# A nanobody against a glutaredoxin-like protein

The starting design is a 124-residue nanobody set against a glutaredoxin-like protein from Nakaseomyces. All structures and binding outcomes here are a model's plausible guesses, not measurements.

Target: MRSCLPRRLIQTATTGVSKGGVKLTLFSKPQCGLCEEAKEIIEDVLESDAIPKHNISMNIVNINQLNNKKWWDLYCFDIPVLHIEKDNDKESLFKMMHRIDEDVLVDKIQTYLK

Starting nanobody: QVQLQESGGGLVQAGGSLRLSCAASGRTFGLDLMGWFRQAPGKEREFVAAVEISDGITYYADSVKGRFTISRDNAKNTVFLQMNSLKPEDTAVYYCAGRDDGYDESYSGPRTYWGKGTQVTVSS

Predicted structure:
């Protein structure tokens, strides 16, 4: 039985993060006005000249999904919640809740990328 | 501008029942979720139950599922927590919470509201 996995897929991702990056996680739900506002603010920040276009990841968690009950129980009355973390630093967690202050978000990302 | 007023707390023997009420007043038209949290002395606040205001979908913490029932009145500005088969572990201050959907862009105030709490004490 031959392997179906091409060797090129095993090669290192040459776009790997050499200096560590910043991970953004937005906890949200459908039909949430503040969540929509937060997404727009975050997108505007990530598209601005103040923020580099690499070394930043963004993930959106829908707390209404059944596999996200842990996050529902924590954040159901606080959404949107934004986690900002440095890669490889579990103690770096910074939270913003309800409304996302654009200036604070820019400052935290810039600080974490230094 | 939403005020939440809890009532119905008290002292009850284990195995007994209590019914909590929470009335919302003020700018309530944007509320999309109401529910209950509880906090025992020396512990973190924990989720208990919630109900979506428009469609009535309910949510429960695992520790209360099957014993507690959340409901709402026809006007959708009062929620109730029926607590049956109470245990000493249910002893806590119970807080009502309300969540605004965030679509009224003319409103810049808080989007999460809390009541002052009502004490529930379950004796062994």
């Amino acid at each position: 039985m031959r392997s179906c996995l091409p060797r090129r897929l095993i090669q290192t991702a040459t776009t790997g993060v050499s200096k560590g990056g910043v991970k953004l996680t937005l906890f949200s739900k459908p039909q949430c006005g503040l969540c929509e506002e937060a997404k727009e603010i975050i997108e505007d920040v990530l598209e601005s000249d103040a923020i580099p276009k690499h070394n930043i990841s963004m993930n959106i968690v829908n707390i209404n999904q059944l596999n996200n009950k842990k996050w529902w129980d924590l954040y159901c009355f606080d959404i949107p919640v934004l986690h900002i973390e440095k890669d490889n630093d579990k103690e770096s967690l910074f939270k913003m809740m309800h409304r996302i202050d654009e200036d604070v978000l820019v400052d935290k990302i810039q600080t974490y990328l230094k | 501008q939403v005020q939440l007023q809890e009532s119905g707390g008290g002292l009850v023997q284990a195995g007994g029942s209590l019914r909590l009420s929470c009335a919302a007043s003020g700018r309530t038209f944007g509320l999309d979720l109401m529910g209950w949290f509880r906090q025992a002395p020396g512990k973190e606040r924990e989720f208990v139950a919630a109900v979506e205001i428009s469609d009535g979908i309910t949510y429960y913490a695992d520790s209360v599922k099957g014993r507690f029932t959340i409901s709402r009145d026809n006007a959708k500005n009062t929620v109730f927590l029926q607590m049956n088969s109470l245990k000493p572990e249910d002893t806590a201050v119970y807080y009502c919470a309300g969540r605004d959907d965030g679509y009224d862009e003319s409103y810049s105030g808080p989007r999460t509201y809390w009541g002052k709490g009502t004490q529930v004490t379950v004796s062994s």

Numbering is sequential along each chain, not an antibody scheme. Residues belong to the nanobody unless marked "target".

Leu33, Phe37, Ala50, Ala97, Arg99 and Thr112 surround target Phe77, while Leu33, Phe47 and Tyr59 cover target Trp72. Asp32 forms a salt bridge with target Lys29, and the CDR3 loop runs along target residues 31–36. Each mutant is made from, and compared with, the best design so far.

## CDR3 and its charged neighbours

Does Ile53→Val + Arg99→Gln improve binding?

Prediction: No; binding is about the same, and neither swap is kept. Gln99 replaces a like-charge approach to target Lys29 with a hydrogen bond but loses packing on target Ile79, perhaps an even trade. Position 53 makes no lasting contact either way.

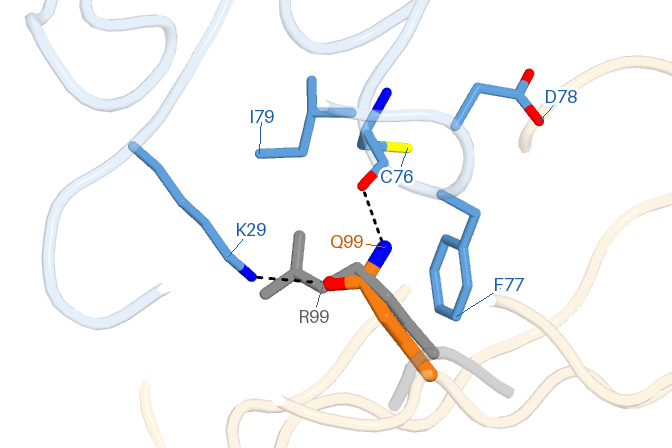
Arg99→Gln near target Lys29, Phe77 and Ile79, with the old side chain gray, the new one orange and target residues blue. Here and below, any dashes link polar atoms that lie close in one sampled model; the text goes by what most predictions agree on, which may be fewer bonds.

Does binding get better or worse with Ser108→Arg + Arg111→Pro?

Prediction: Better, most likely, and both swaps carry forward. Pro111 keeps the packing on target Leu34, adds target His98 and removes a positive charge near target Arg99, plausibly easing repulsion. Arg108 finds no steady partner.

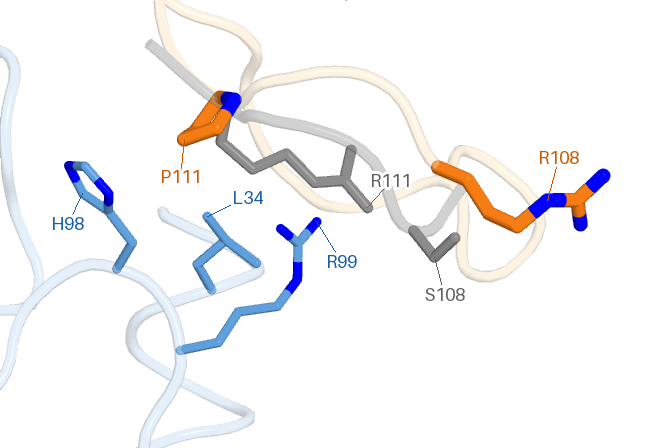
Arg111→Pro + Ser108→Arg with target Leu34, His98 and Arg99.

## Around target Phe77

Is Asp32→Tyr + Arg99→Gly a favourable change?

Prediction: No, strongly unfavourable; the model cannot place the nanobody reliably. Tyrosine cannot make Asp32's salt bridge, and glycine has no side chain to replace Arg99 against target Phe77 and Ile79.

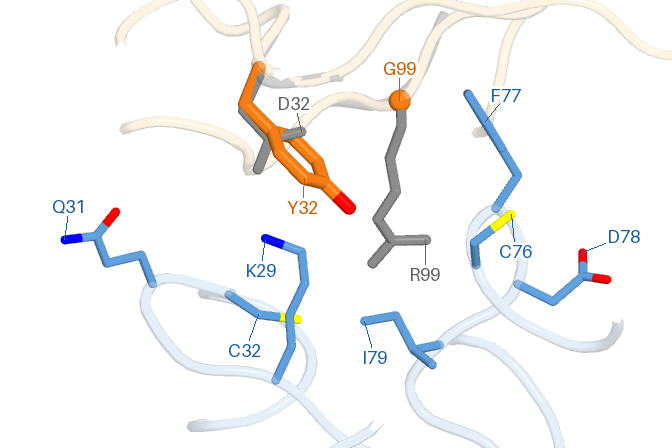
Arg99→Gly + Asp32→Tyr overlaid on the earlier pose, with target Lys29, Phe77 and Ile79.

What happens to binding with Gly98→Met + Pro111→Glu?

Prediction: Binding decreases. Glu111 gives up proline's packing on target Leu34 and His98, while Met98 only grazes target Phe77, as glycine did. Asp101 and Tyr103 also lose backbone hydrogen bonds, suggesting a disturbed loop.

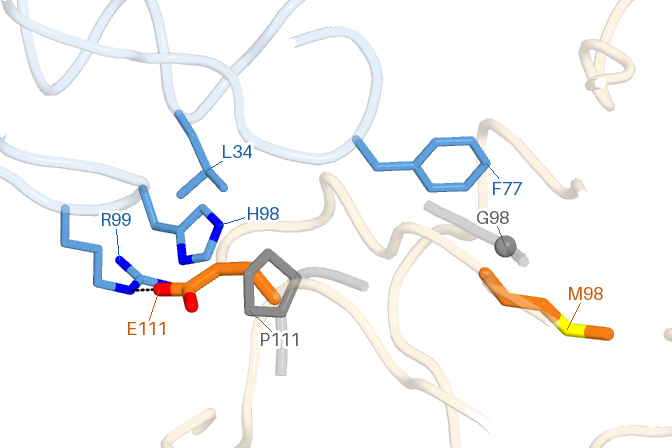
Pro111→Glu + Gly98→Met with target Leu34, Phe77 and His98.

Is Gly35→Ser + Arg99→Ser an improvement?

Prediction: No, a large regression, with no trustworthy pose. Serine is probably too short to reproduce Arg99's packing and its hydrogen bonds to the backbone of target Phe77 and Ile79. Ser35 may also crowd the space beside that ring.

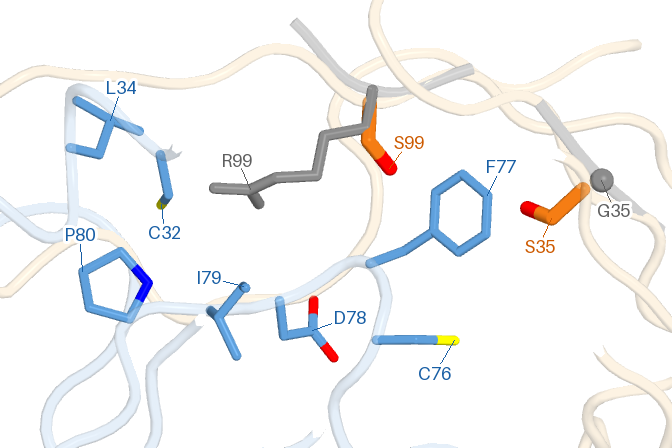
Arg99→Ser + Gly35→Ser overlaid on the earlier pose, with target Phe77 and Ile79.

Is binding better or worse with Ala50→Phe + Gly102→Asp?

Prediction: Much worse, most likely; the docking becomes uncertain. Ala50 already touches target Phe77, so a ring may not fit there. Asp102 adds charge and limits flexibility beside target Gly33 and Leu34. Either could be responsible.

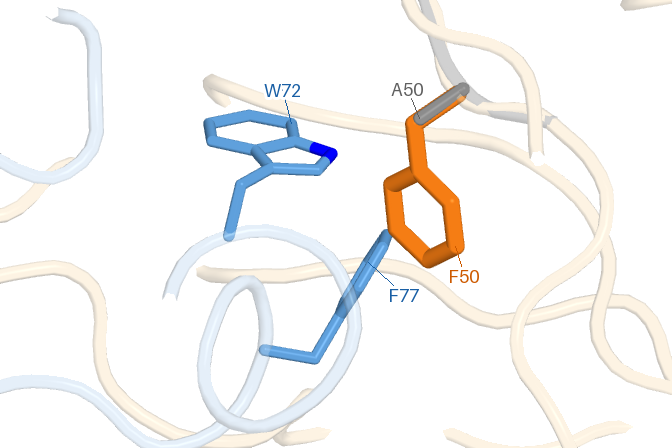
Ala50→Phe overlaid on the earlier pose, with target Trp72 and Phe77.

## CDR3 beside target Gly33 and Leu34

Would Asp101→Tyr + Glu105→Pro favour binding?

Prediction: No, it is strongly unfavourable. Tyr101 meets target Lys29, but the position's backbone hydrogen bond to target Gly33 disappears, the pose shifts and Asp32 loses its salt bridge. Pro105, like the glutamate, has no steady contact, though it could reshape the loop.

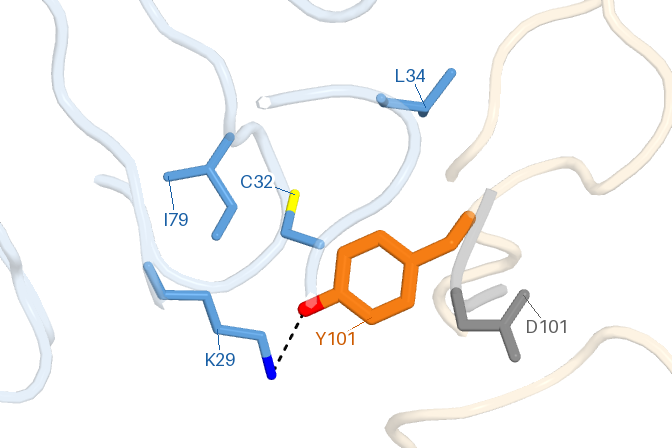
Asp101→Tyr with target Lys29, Cys32 and Leu34.

How does binding respond to Tyr103→Asn + Pro111→Ala?

Prediction: Binding increases, and this becomes the best design so far. Asn103 trades tyrosine's broad packing and hydrogen bonds for bonds to the backbone of target Gln31 and Gly33. Ala111 touches target His98 but no longer target Leu34. A compact polar residue may suit the exposed backbone, though neither swap is tested alone.

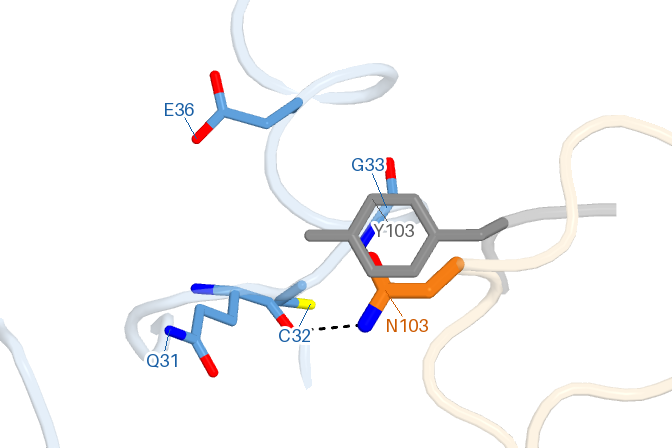
Tyr103→Asn with target Gln31, Cys32, Gly33 and Glu36.

Does Asp100→Asn + Ala111→Pro represent an improvement?

Prediction: Yes, an improvement, and both swaps are kept. Proline regains the packing on target Leu34, which Asn100 only brushes, as aspartate did. Arg99 again hydrogen-bonds to the backbone of target Ile79. Target Lys29 now pairs with Asp101 instead of Asp32.

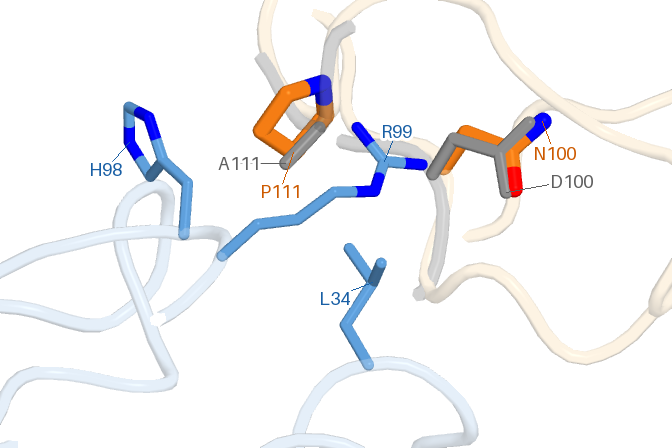
Ala111→Pro + Asp100→Asn with target Leu34, His98 and Arg99.

Which way does binding move with Tyr59→Ser + Asp101→Asn?

Prediction: It most likely gets worse. Asn101 keeps the backbone hydrogen bonds to target Gly33 and Leu34 but lacks the charge for a salt bridge with target Lys29. Ser59 still touches target Trp72, presumably with less surface than tyrosine offers.

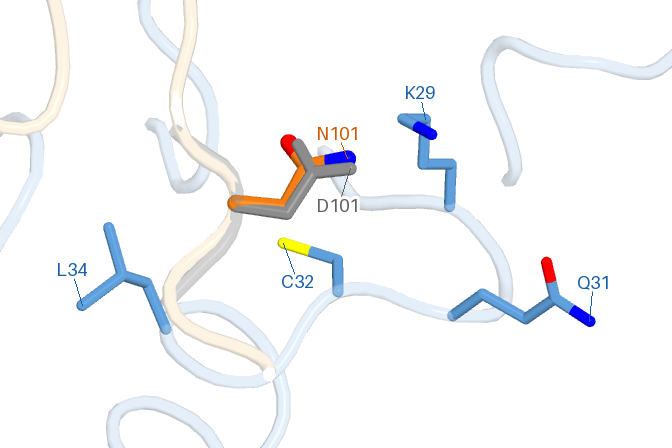
Asp101→Asn with target Lys29, Gln31, Cys32 and Leu34.

Is Gly102→Arg + Pro111→His favourable for binding?

Prediction: No, unfavourable. His111 leaves target Leu34 and reaches target Asp78 and Ile79, and the backbone of Arg102 hydrogen-bonds to target Arg99. These gains apparently fail to offset Asp101 losing its salt bridge and its bond to target Gly33.

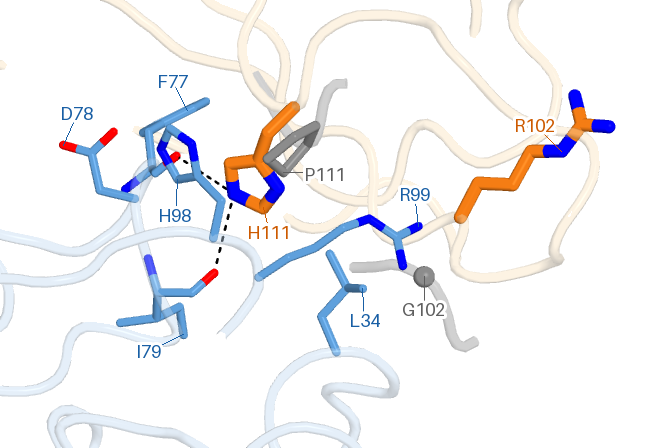
Pro111→His + Gly102→Arg with target Leu34, Asp78, Ile79, His98 and Arg99.

What does Arg99→Gln + Asn103→Arg do to binding?

Prediction: Binding decreases sharply. Gln99 again gains target Lys29 and loses target Ile79, while Arg103 forfeits the hydrogen bonds to target Gln31 and Gly33. Pro111 also slips off target Leu34. Gln99 was tolerated earlier, so suspicion falls on Arg103, although the surrounding loop has since changed.

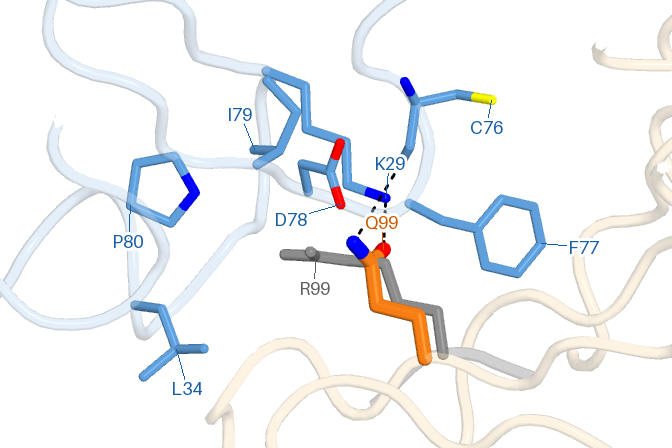
Arg99→Gln with target Lys29, Cys76, Phe77 and Ile79.

## The face over target Trp72 and Phe77

Does Met34→Ser + Arg99→Tyr improve binding?

Prediction: No, a large regression, without a dependable pose. A rigid ring may be unable to follow arginine's path to target Ile79. Met34 has little target contact, but this position usually supports a nanobody's core, which serine could weaken.

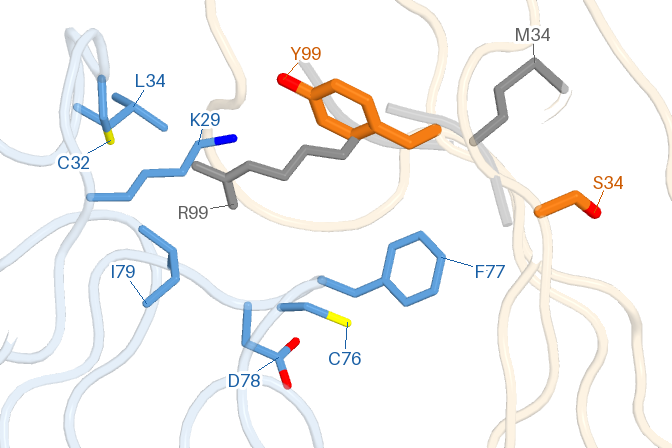
Arg99→Tyr + Met34→Ser with target Lys29, Phe77 and Ile79.

How does the Gly98→Ile + Tyr107→Asp mutant compare with the best design so far?

Prediction: It most likely binds less well. Ile98 only skims target Phe77, and Asp107 loses tyrosine's faint contact with target Arg99. The cost seems indirect: Asp101 cedes its salt bridge to Asp32, and Asp101 and Asn103 both lose hydrogen bonding to the target backbone.

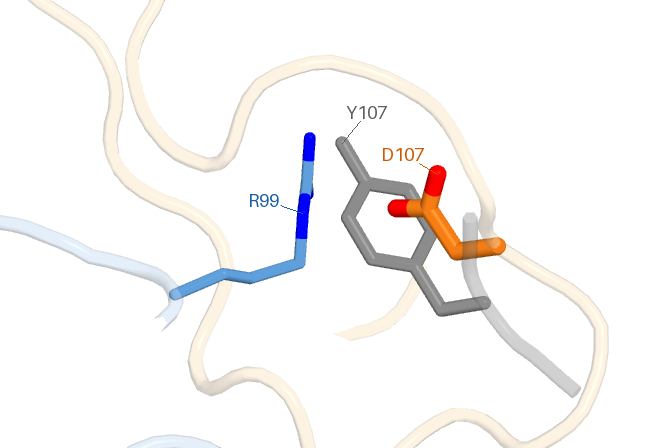
Tyr107→Asp with target Arg99.

Is Leu33→Glu + Gly35→Leu a favourable pairing?

Prediction: No, strongly unfavourable, and no convincing complex emerges. Glutamate puts a charge where leucine lay against target Trp72 and Phe77, a poor chemical match. Leu35 adds bulk where there may be little room.

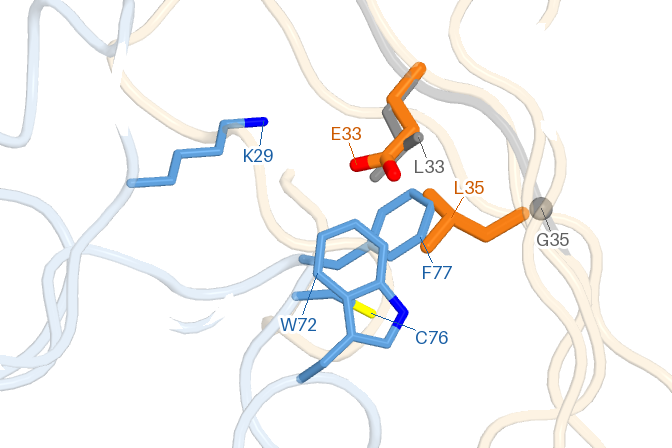
Leu33→Glu + Gly35→Leu overlaid on the earlier pose, with target Trp72 and Phe77.

What happens on introducing Arg99→Gln + Asp101→Tyr?

Prediction: Binding drops steeply, and the pose is unresolved. Tyr101 cannot form the salt bridge with target Lys29, and Gln99 previously failed to hold target Ile79. Both mutants carrying Tyr101 fare very poorly, which hints that it fits badly.

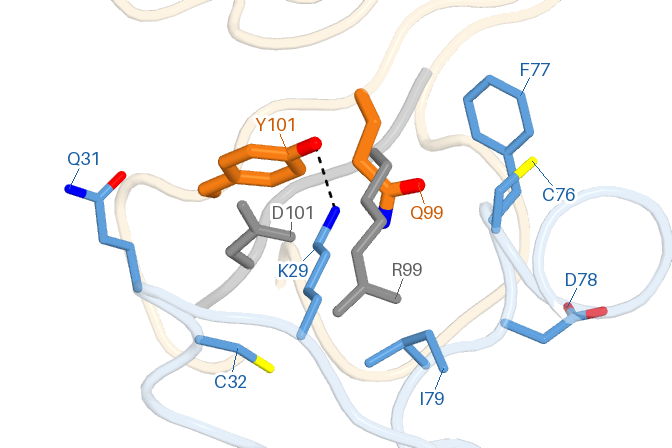
Arg99→Gln + Asp101→Tyr with target Lys29, Cys32, Phe77 and Ile79.

Is Gly35→Pro + Tyr59→Thr an improvement?

Prediction: No, a large regression, with no reliable placement. Proline may distort the strand beside target Phe77, while threonine removes the ring that rested on target Trp72.

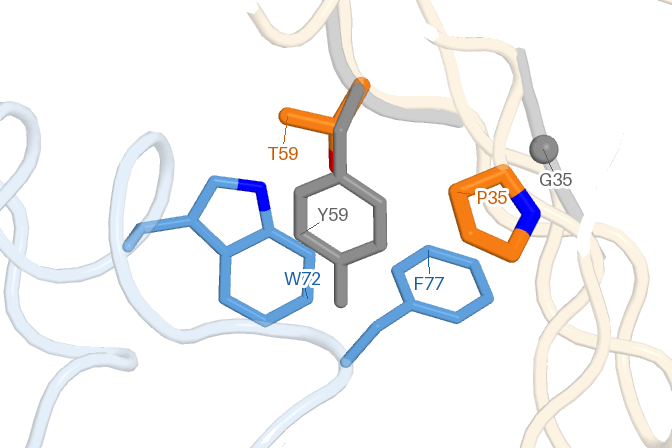
Tyr59→Thr + Gly35→Pro overlaid on the earlier pose, with target Trp72 and Phe77.

## What this target wants

The best design overall carries Asp100→Asn + Tyr103→Asn + Ser108→Arg + Arg111→Pro. It is predicted to bind far better than the start, with a confidently modelled interface.

Final nanobody: QVQLQESGGGLVQAGGSLRLSCAASGRTFGLDLMGWFRQAPGKEREFVAAVEISDGITYYADSVKGRFTISRDNAKNTVFLQMNSLKPEDTAVYYCAGRNDGNDESYRGPPTYWGKGTQVTVSS

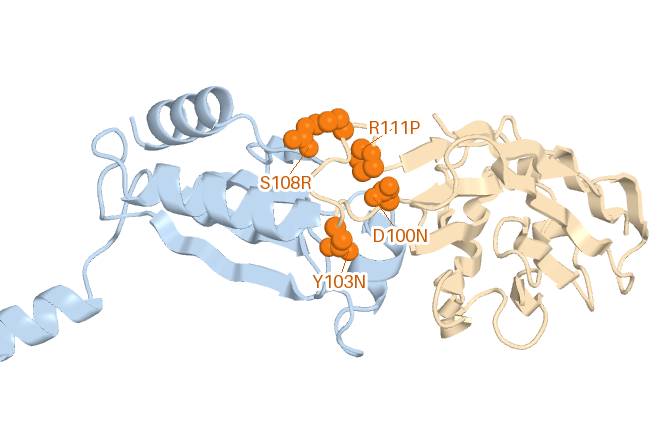
The final complex, with the target pale blue, the nanobody pale orange and side chains that differ from the start as orange spheres.

The predictions favour a nonpolar cradle for target Trp72 and Phe77: Leu33, aromatic Phe37, Phe47 and Tyr59, and small Ala50 and Ala97, with Thr112 bonding to the target backbone. In CDR3 they favour long Arg99 reaching target Ile79, acidic Asp101 pairing with target Lys29, compact polar Asn103 bonding to target Gln31 and Gly33, and Pro111 against target Leu34 and His98. Asn100 and Arg108 have no clear contact role.

Because swaps come in pairs, individual blame remains uncertain. Still, the predictions argue against replacing the glycines at 35, 98 and 102, adding bulk at 50 or 101, putting charge at 33 or 111, or using a tiny or aromatic side chain at 99.